Designing a minibinder against a DUF1499 domain-containing protein

The target, a DUF1499 domain-containing protein from the Bacteroidota/Chlorobiota group, is represented by this sequence: MVPAAPPVPPCPDTPNCERTQRAFEASPNRLYQAAQAALADLNPVSCTTDPNDRSAQAVYRVALVFKDDVHIAVRPGKNGGSVLHIRSASRVGYSDLGVNERRVRRFFRALAHHF

The starting design is a helical minibinder of 73 residues: NSPAEQRAEDREELDYLIRPLRVAQRNNVSISDEEIDEMRDFLVELYDANPPEELRAMLAQAKEALAEYLAAQ

Structure prediction before any mutation:
Amino acid sequence: MVPAAPPVPPCPDTPNCERTQRAFEASPNRLYQAAQAALADLNPVSCTTDPNDRSAQAVYRVALVFKDDVHIAVRPGKNGGSVLHIRSASRVGYSDLGVNERRVRRFFRALAHHF
Amino acid sequence: NSPAEQRAEDREELDYLIRPLRVAQRNNVSISDEEIDEMRDFLVELYDANPPEELRAMLAQAKEALAEYLAAQ
Repeated sequence: MVPAAPPVPPCPDTPNCERTQRAFEASPNRLYQAAQAALADLNPVSCTTDPNDRSAQAVYRVALVFKDDVHIAVRPGKNGGSVLHIRSASRVGYSDLGVNERRVRRFFRALAHHF
Repeated sequence: NSPAEQRAEDREELDYLIRPLRVAQRNNVSISDEEIDEMRDFLVELYDANPPEELRAMLAQAKEALAEYLAAQ
């Protein structure tokens, strides 16, 4: 038996990967639309969506010389609500000086503006 | 090389990443001296916060990403 894939990839045991989830009363479709807008507000160099999976991936440039990957996925929550899963991670290295943690906070701040 | 000598060589390679930015600046790409210095300081802090085995991969990514950025200017 193959376990169900997680909504976003797991983090390695390194501080340059931030992974969390948050529940919302909004429907999955409404949350997914807001999440895509929030990704765009943070000025990614690219963004790819998979609407059938209610997921998206974005790439962000840091200090001209690094790229970080963001994954989001929206899943059904309790009582018609939804859950936003997010992972923000550097591609290489160990420490990112807190960049990915701050990006996740900025994402949720932007997300709140789209409700 | 000893661990200390390898660390010094890796740090010098990170400093060398600034060179294409200086060339672009001389060729009228709008990048200030302060921006280059701030990026160099960030790279040095990042280098000091990471183990030596990660620095080669970080250098490779940085070179590629910088070349892409400059080609888009």

The site draws on two stretches of the target. One runs from Arg61 to Lys67, with hydrophobic Val62, Ala63, Leu64, Val65 and Phe66 between the two positive charges. The other is a loop from Arg91 to Leu97, with Val99 in a nearby helix. All structures and changes in binding described here are computed predictions, not measurements. Each mutant is made from the running best and compared with it, beginning with the starting design, which cannot be placed reliably on the target.

What does A65I, in the binder's third helix, do? It is predicted to improve binding greatly. The binder now has a defined position, with its Ile65 against the target's Val65, Phe66 and Lys67. The larger, branched side chain probably covers hydrophobic surface that a methyl group leaves largely exposed. This mutant becomes the running best.

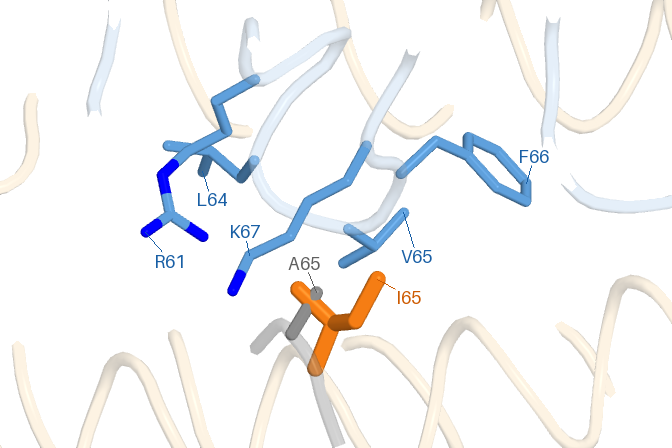
A65I is shown with the old side chain in gray, the new one in orange, and target residues, including Val65, Phe66 and Lys67, in blue. These views use one predicted model apiece and draw its polar contacts as dashes; the text goes by what most predictions agree on, which may be fewer bonds.

How does A57I/M58I/Q61W, in the same helix, fare? It is predicted to bind far worse, and is discarded. The binder's Met58 lies against target Val92 and Gly93 beforehand, while Gln61 meets that valine and Ala57 grazes it. The mutant has no reliable placement. Two branched side chains and a bulky indole may crowd the target loop, though no single mutation can be blamed.

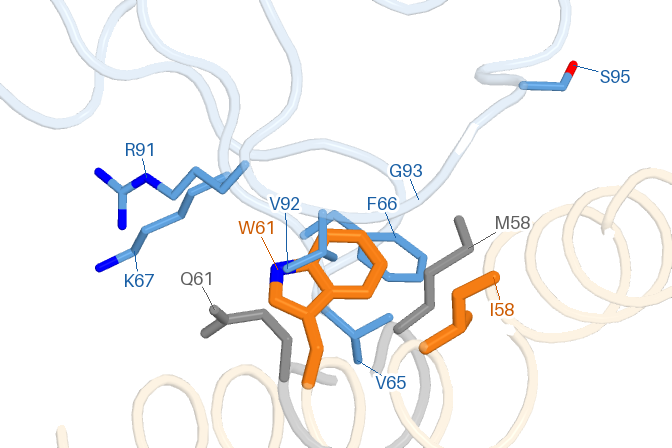
Q61W and M58I are overlaid on the earlier pose, near target Phe66, Val92 and Gly93.

What follows from M39A in the second helix? Binding is predicted to improve, and the mutation is kept. The binder's Met39 touches target Ala63, Leu64 and Val65, whereas Ala39 only brushes Ala63. Elsewhere, however, binder Leu43, Met58 and Tyr69 gain contacts with target Val65, Phe66 and Arg61, respectively. Removing a long side chain seems to let the helices settle more snugly.

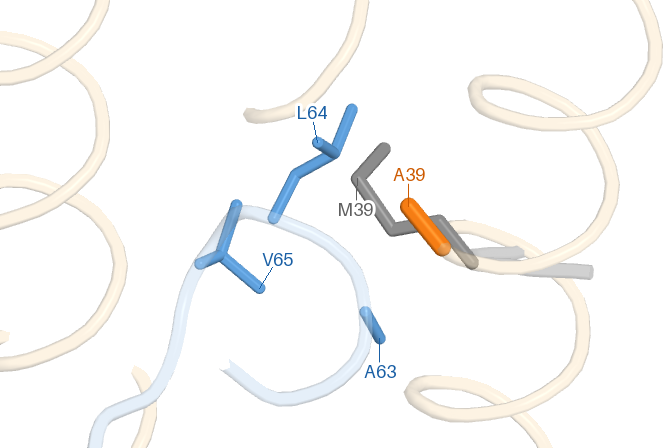
M39A is shown beside target Ala63, Leu64 and Val65.

What is the effect of A62V in the third helix? It is predicted to impair binding, so Ala62 stays. Either side chain rests on target Val65 and Phe66. With valine, binder Met58 loses target Phe66, although other contacts appear, including a hydrogen bond from binder Tyr69 to the backbone of target Leu64. The contacts do not clearly explain the result, but the extra bulk may disturb a close fit.

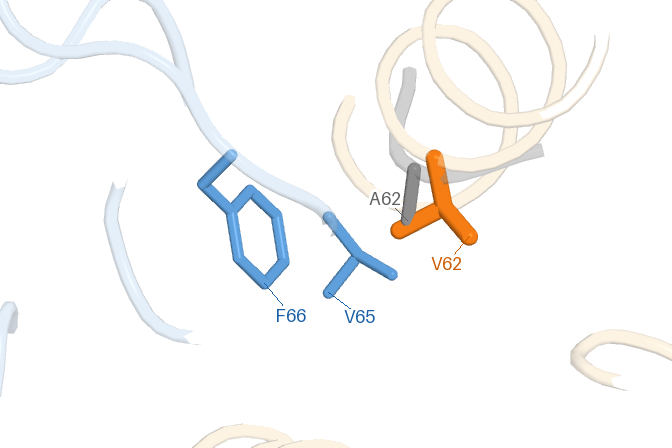
A62V is shown with target Val65 and Phe66.

What happens with I65K? This mutation is predicted to be severely damaging, and Ile65 is retained. The isoleucine's packing against target Val65, Phe66 and Lys67 gives way to a complex with no dependable arrangement. Lysine has the length to reach this patch, but would probably bring a positive charge onto hydrophobic surface and close to another lysine.

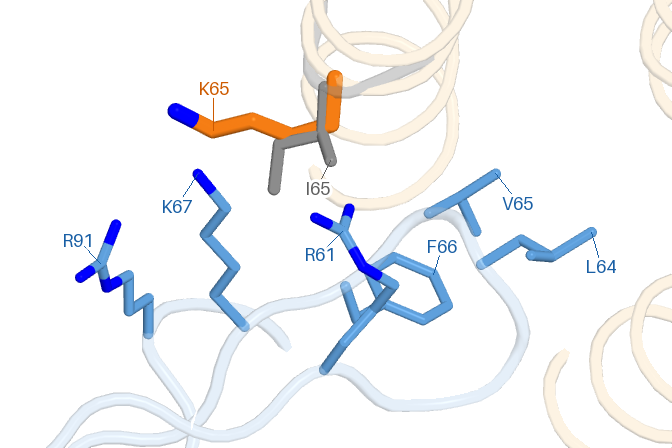
I65K appears with target residues including Val65, Phe66 and Lys67.

How does D10Y/E45M/Q61E, with one mutation in each helix, compare? It is predicted to bind better and becomes the running best. Binder position 10 has no consistent contact before or after. Met45 meets target Leu97 as Glu45 does, and is plausibly a better partner for a leucine. Glu61 keeps the glutamine's contact with target Val92 and adds Phe66. The gain cannot be assigned to any one of the three.

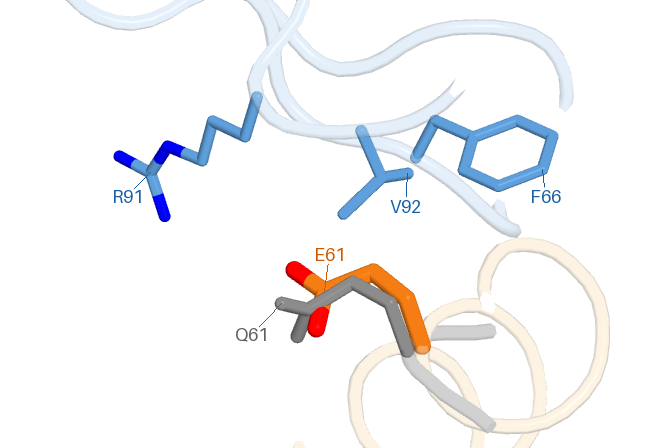
Q61E is shown among target Phe66, Arg91 and Val92.

What comes of E38V/E61L/Y69E, spanning the second and third helices? Predicted binding is much worse, and the mutant is dropped. In the running best, binder Glu38 touches target Ala63, Glu61 touches target Phe66 and Val92, and Tyr69 touches target Arg61 and Leu64. The mutant cannot be positioned with confidence. Losing the tyrosine ring or the glutamate near target Arg91 could matter, but these effects are not separated.

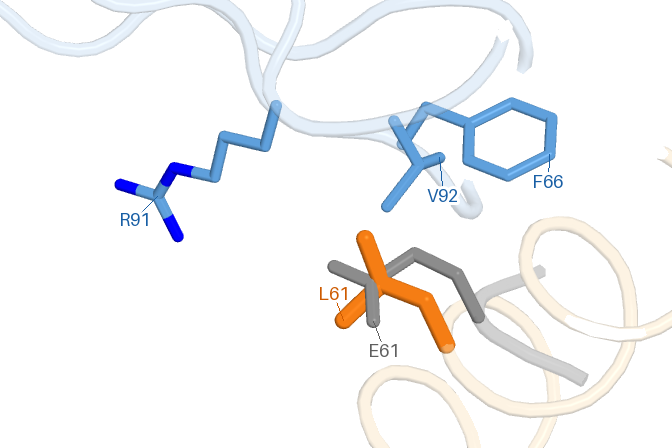
E61L is shown with target Phe66, Arg91 and Val92.

Does N50S/A62V/I65A help or hurt? It is predicted to impair binding greatly and is not kept. Asn50, in the loop between the binder's second and third helices, hydrogen bonds to the backbone of target Tyr94 and Ser95, while Ser50 makes no lasting contact. Binder Val62 and Ala65 retain only target Phe66, and contacts shift along the second helix. Two of these mutations repeat or reverse earlier ones in the unfavorable direction, so this mutant cannot reveal the serine's share.

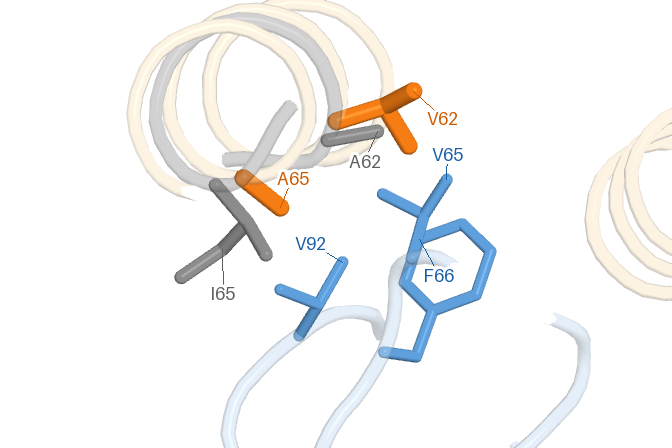
I65A and A62V are shown near target Val65, Phe66 and Val92, with the old binder overlaid on the new pose.

And what of N50S/E61R/Y69L? It too is predicted to bind far worse, leaving the running best unchanged. It replaces the binder's hydrogen-bonding Asn50, the Glu61 beside target Phe66 and Val92, and the Tyr69 beside target Arg61 and Leu64. No trustworthy placement remains. The new arginine might repel target Arg91, but either of the other mutations could be responsible.

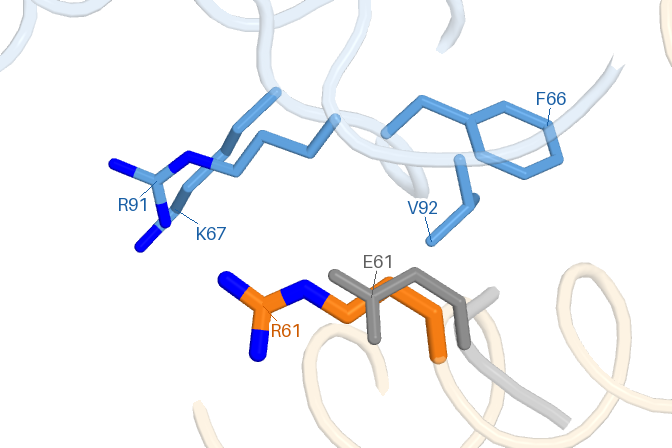
E61R appears alongside target Phe66, Lys67, Arg91 and Val92.

What does F42D do in the second helix? A large loss of binding is predicted, and the mutation is rejected. The binder's Phe42 bridges both stretches of the site, touching target Val62, Ala63, Phe66, Leu97 and Val99. With aspartate, the binder has no settled position. A short, charged side chain presumably leaves this hydrophobic pocket unfilled and is costly to strip of water.

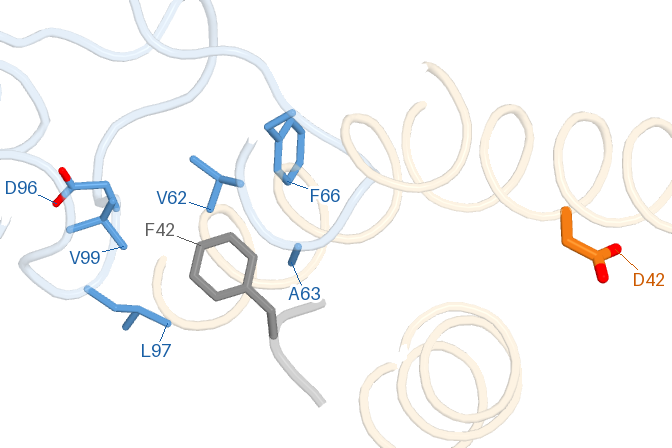
F42D is overlaid on the earlier pose, among target Val62, Ala63, Phe66, Asp96, Leu97 and Val99.

How does N50S behave alone? It is predicted to be highly damaging, so Asn50 stays. The binder's Ser50 only skims target Ser95, and the hydrogen bonds to the backbone of Tyr94 and Ser95 disappear. Binder Met58 also loses target Val92, and new loop contacts from binder Leu46 and Pro51 do not compensate. Serine is probably too short to stand in for the amide. This mutation could account for much of the loss in both earlier mutants that contain it.

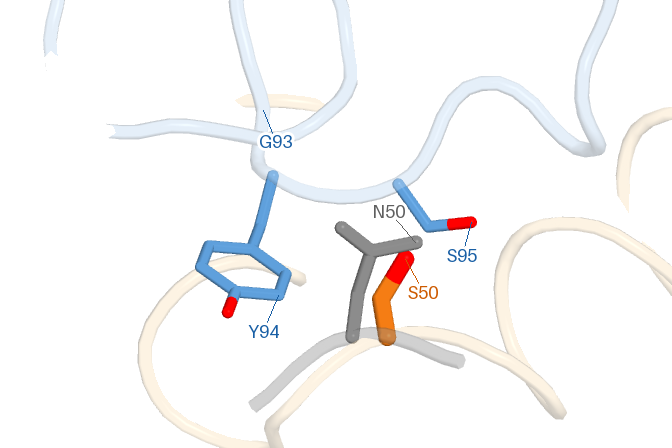
N50S is shown beside target Gly93, Tyr94 and Ser95.

What is the result of L43A/L46A/E54D? The mutant is predicted to bind much worse and is set aside. In the binder's second helix, Leu43 covers target Val65 and Phe66, and Leu46 covers target Phe66 and Leu97. Ala43 loses its partners and Ala46 scarcely reaches its own. In the third helix, Asp54 preserves the contact with target Gly93. Lost hydrophobic packing is the likeliest cause, although the mutations are not tested separately.

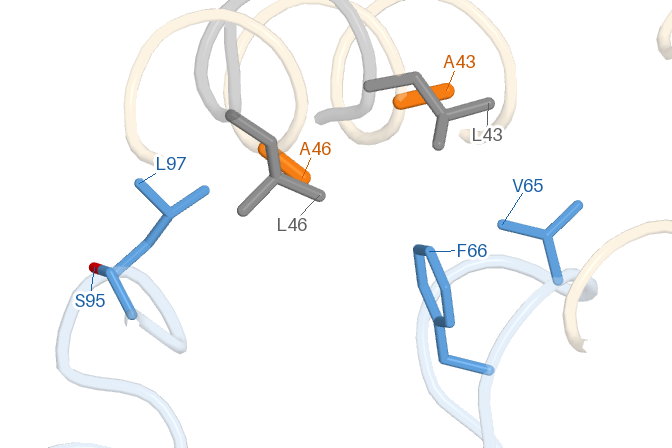
L46A and L43A are shown with target Val65, Phe66, Ser95 and Leu97.

How does L21M/E38Y/F42Y, in the first two helices, turn out? It is predicted to be advantageous and becomes the running best. Binder Met21 and Tyr38 keep their predecessors' contacts with target Leu64 and Ala63, respectively. Tyr42 preserves the phenylalanine's packing and adds a hydrogen bond to the backbone of target Asp96. Elsewhere, binder Glu35 and Ala39 gain contacts, while Leu43, Glu61 and Tyr69 give some up. The new hydrogen bond is an attractive explanation, but the credit belongs to the set.

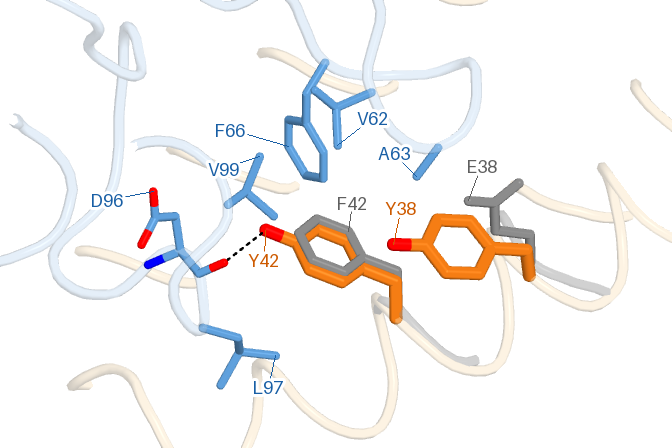
F42Y and E38Y appear with target residues including Ala63, Phe66, Asp96 and Leu97.

What does Y42F/N50S/E54Q do to this design? It is predicted to impair binding severely and is not carried forward. All three binder positions lose hydrogen bonds to the target backbone: position 42 to Asp96, position 50 to Tyr94 and Ser95, and position 54 to Gly93. Phe42 and Gln54 still touch the target. Since N50S alone causes a large predicted loss, the cost of the other two mutations remains unknown.

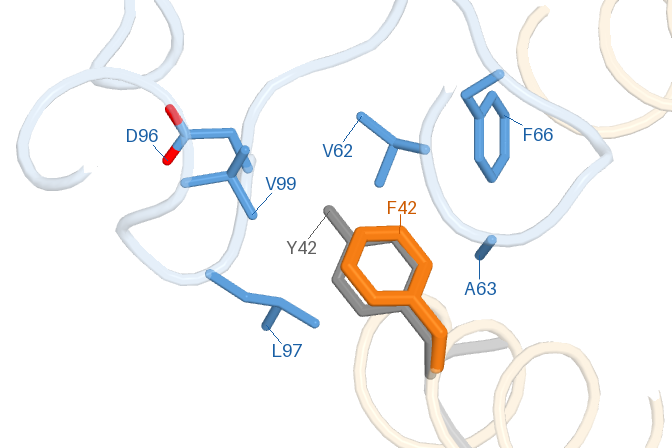
Y42F is shown among target Val62, Ala63, Phe66, Asp96, Leu97 and Val99.

How does Y42K compare with the running best? Far worse binding is predicted, and Tyr42 remains. The binder's Lys42 touches only target Ala63, giving up the rest of the pocket and the backbone hydrogen bond. No salt bridge to target Asp96 appears. Together with F42D, this suggests that the pocket suits an aromatic ring and accepts neither charge well.

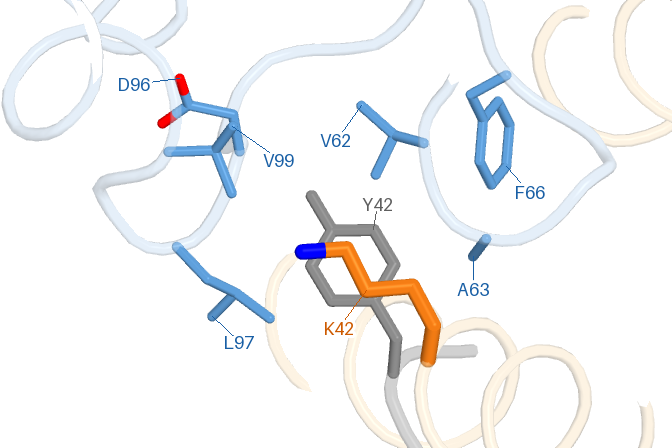
Y42K is shown with target residues including Ala63, Phe66 and Asp96.

What happens with A62E? The mutation is predicted to be very damaging and is discarded. The binder's Ala62 sits against target Val65 and Phe66, whereas the glutamate mutant has no convincing placement. Since even valine is unfavorable here, added size probably contributes, compounded by a charge facing nonpolar surface.

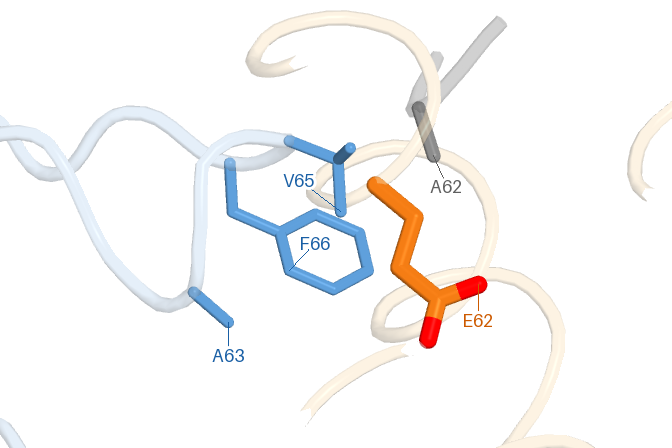
A62E is overlaid on the earlier pose, beside target Ala63, Val65 and Phe66.

What does E35Y/A62W/L66M bring? It is predicted to bind far worse and is not adopted. Beforehand, the binder's second-helix Glu35 touches target Leu64, its third-helix Leu66 touches target Val65, and its Ala62 touches that valine and target Phe66. Afterward, the complex cannot be modelled reliably. Crowding by tryptophan would fit the other results at position 62, though the accompanying mutations may contribute.

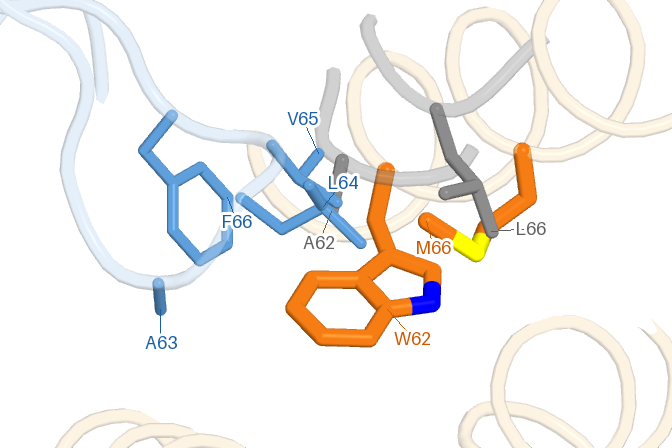
A62W and L66M are shown with target Ala63, Leu64, Val65 and Phe66.

The best design overall carries D10Y/L21M/E38Y/M39A/F42Y/E45M/Q61E/A65I. Its interface is modelled with confidence, and it is predicted to bind far better than the starting design. Its sequence is: NSPAEQRAEYREELDYLIRPMRVAQRNNVSISDEEIDYARDYLVMLYDANPPEELRAMLAEAKEILAEYLAAQ

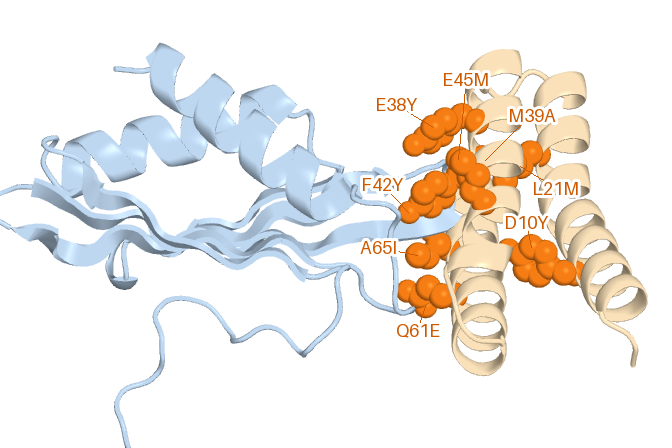
The whole final complex is shown with the target in pale blue, the binder in pale orange, and side chains that differ from the start as orange spheres.

The predictions favor a binder that covers the target's hydrophobic surface around Val65, Phe66 and Leu97 while hydrogen bonding to the backbone of the neighboring loop. Single mutations give the firmest support to an aromatic ring at binder position 42, asparagine at 50 and a hydrophobic side chain such as isoleucine at 65, with small alanines at 39 and 62. Combined mutations suggest, less certainly, tyrosine as the ring at 42, leucines at 43 and 46, and methionines at 45 and 58. At the rim of the final model, binder Glu54 hydrogen bonds to target Gly93, Glu68 forms a salt bridge with target Lys67, and Tyr69 rests against target Arg61. The predictions disfavor charge at binder positions 42, 62 and 65, extra bulk at 39 or 62, and shortening Asn50 or the pair of leucines.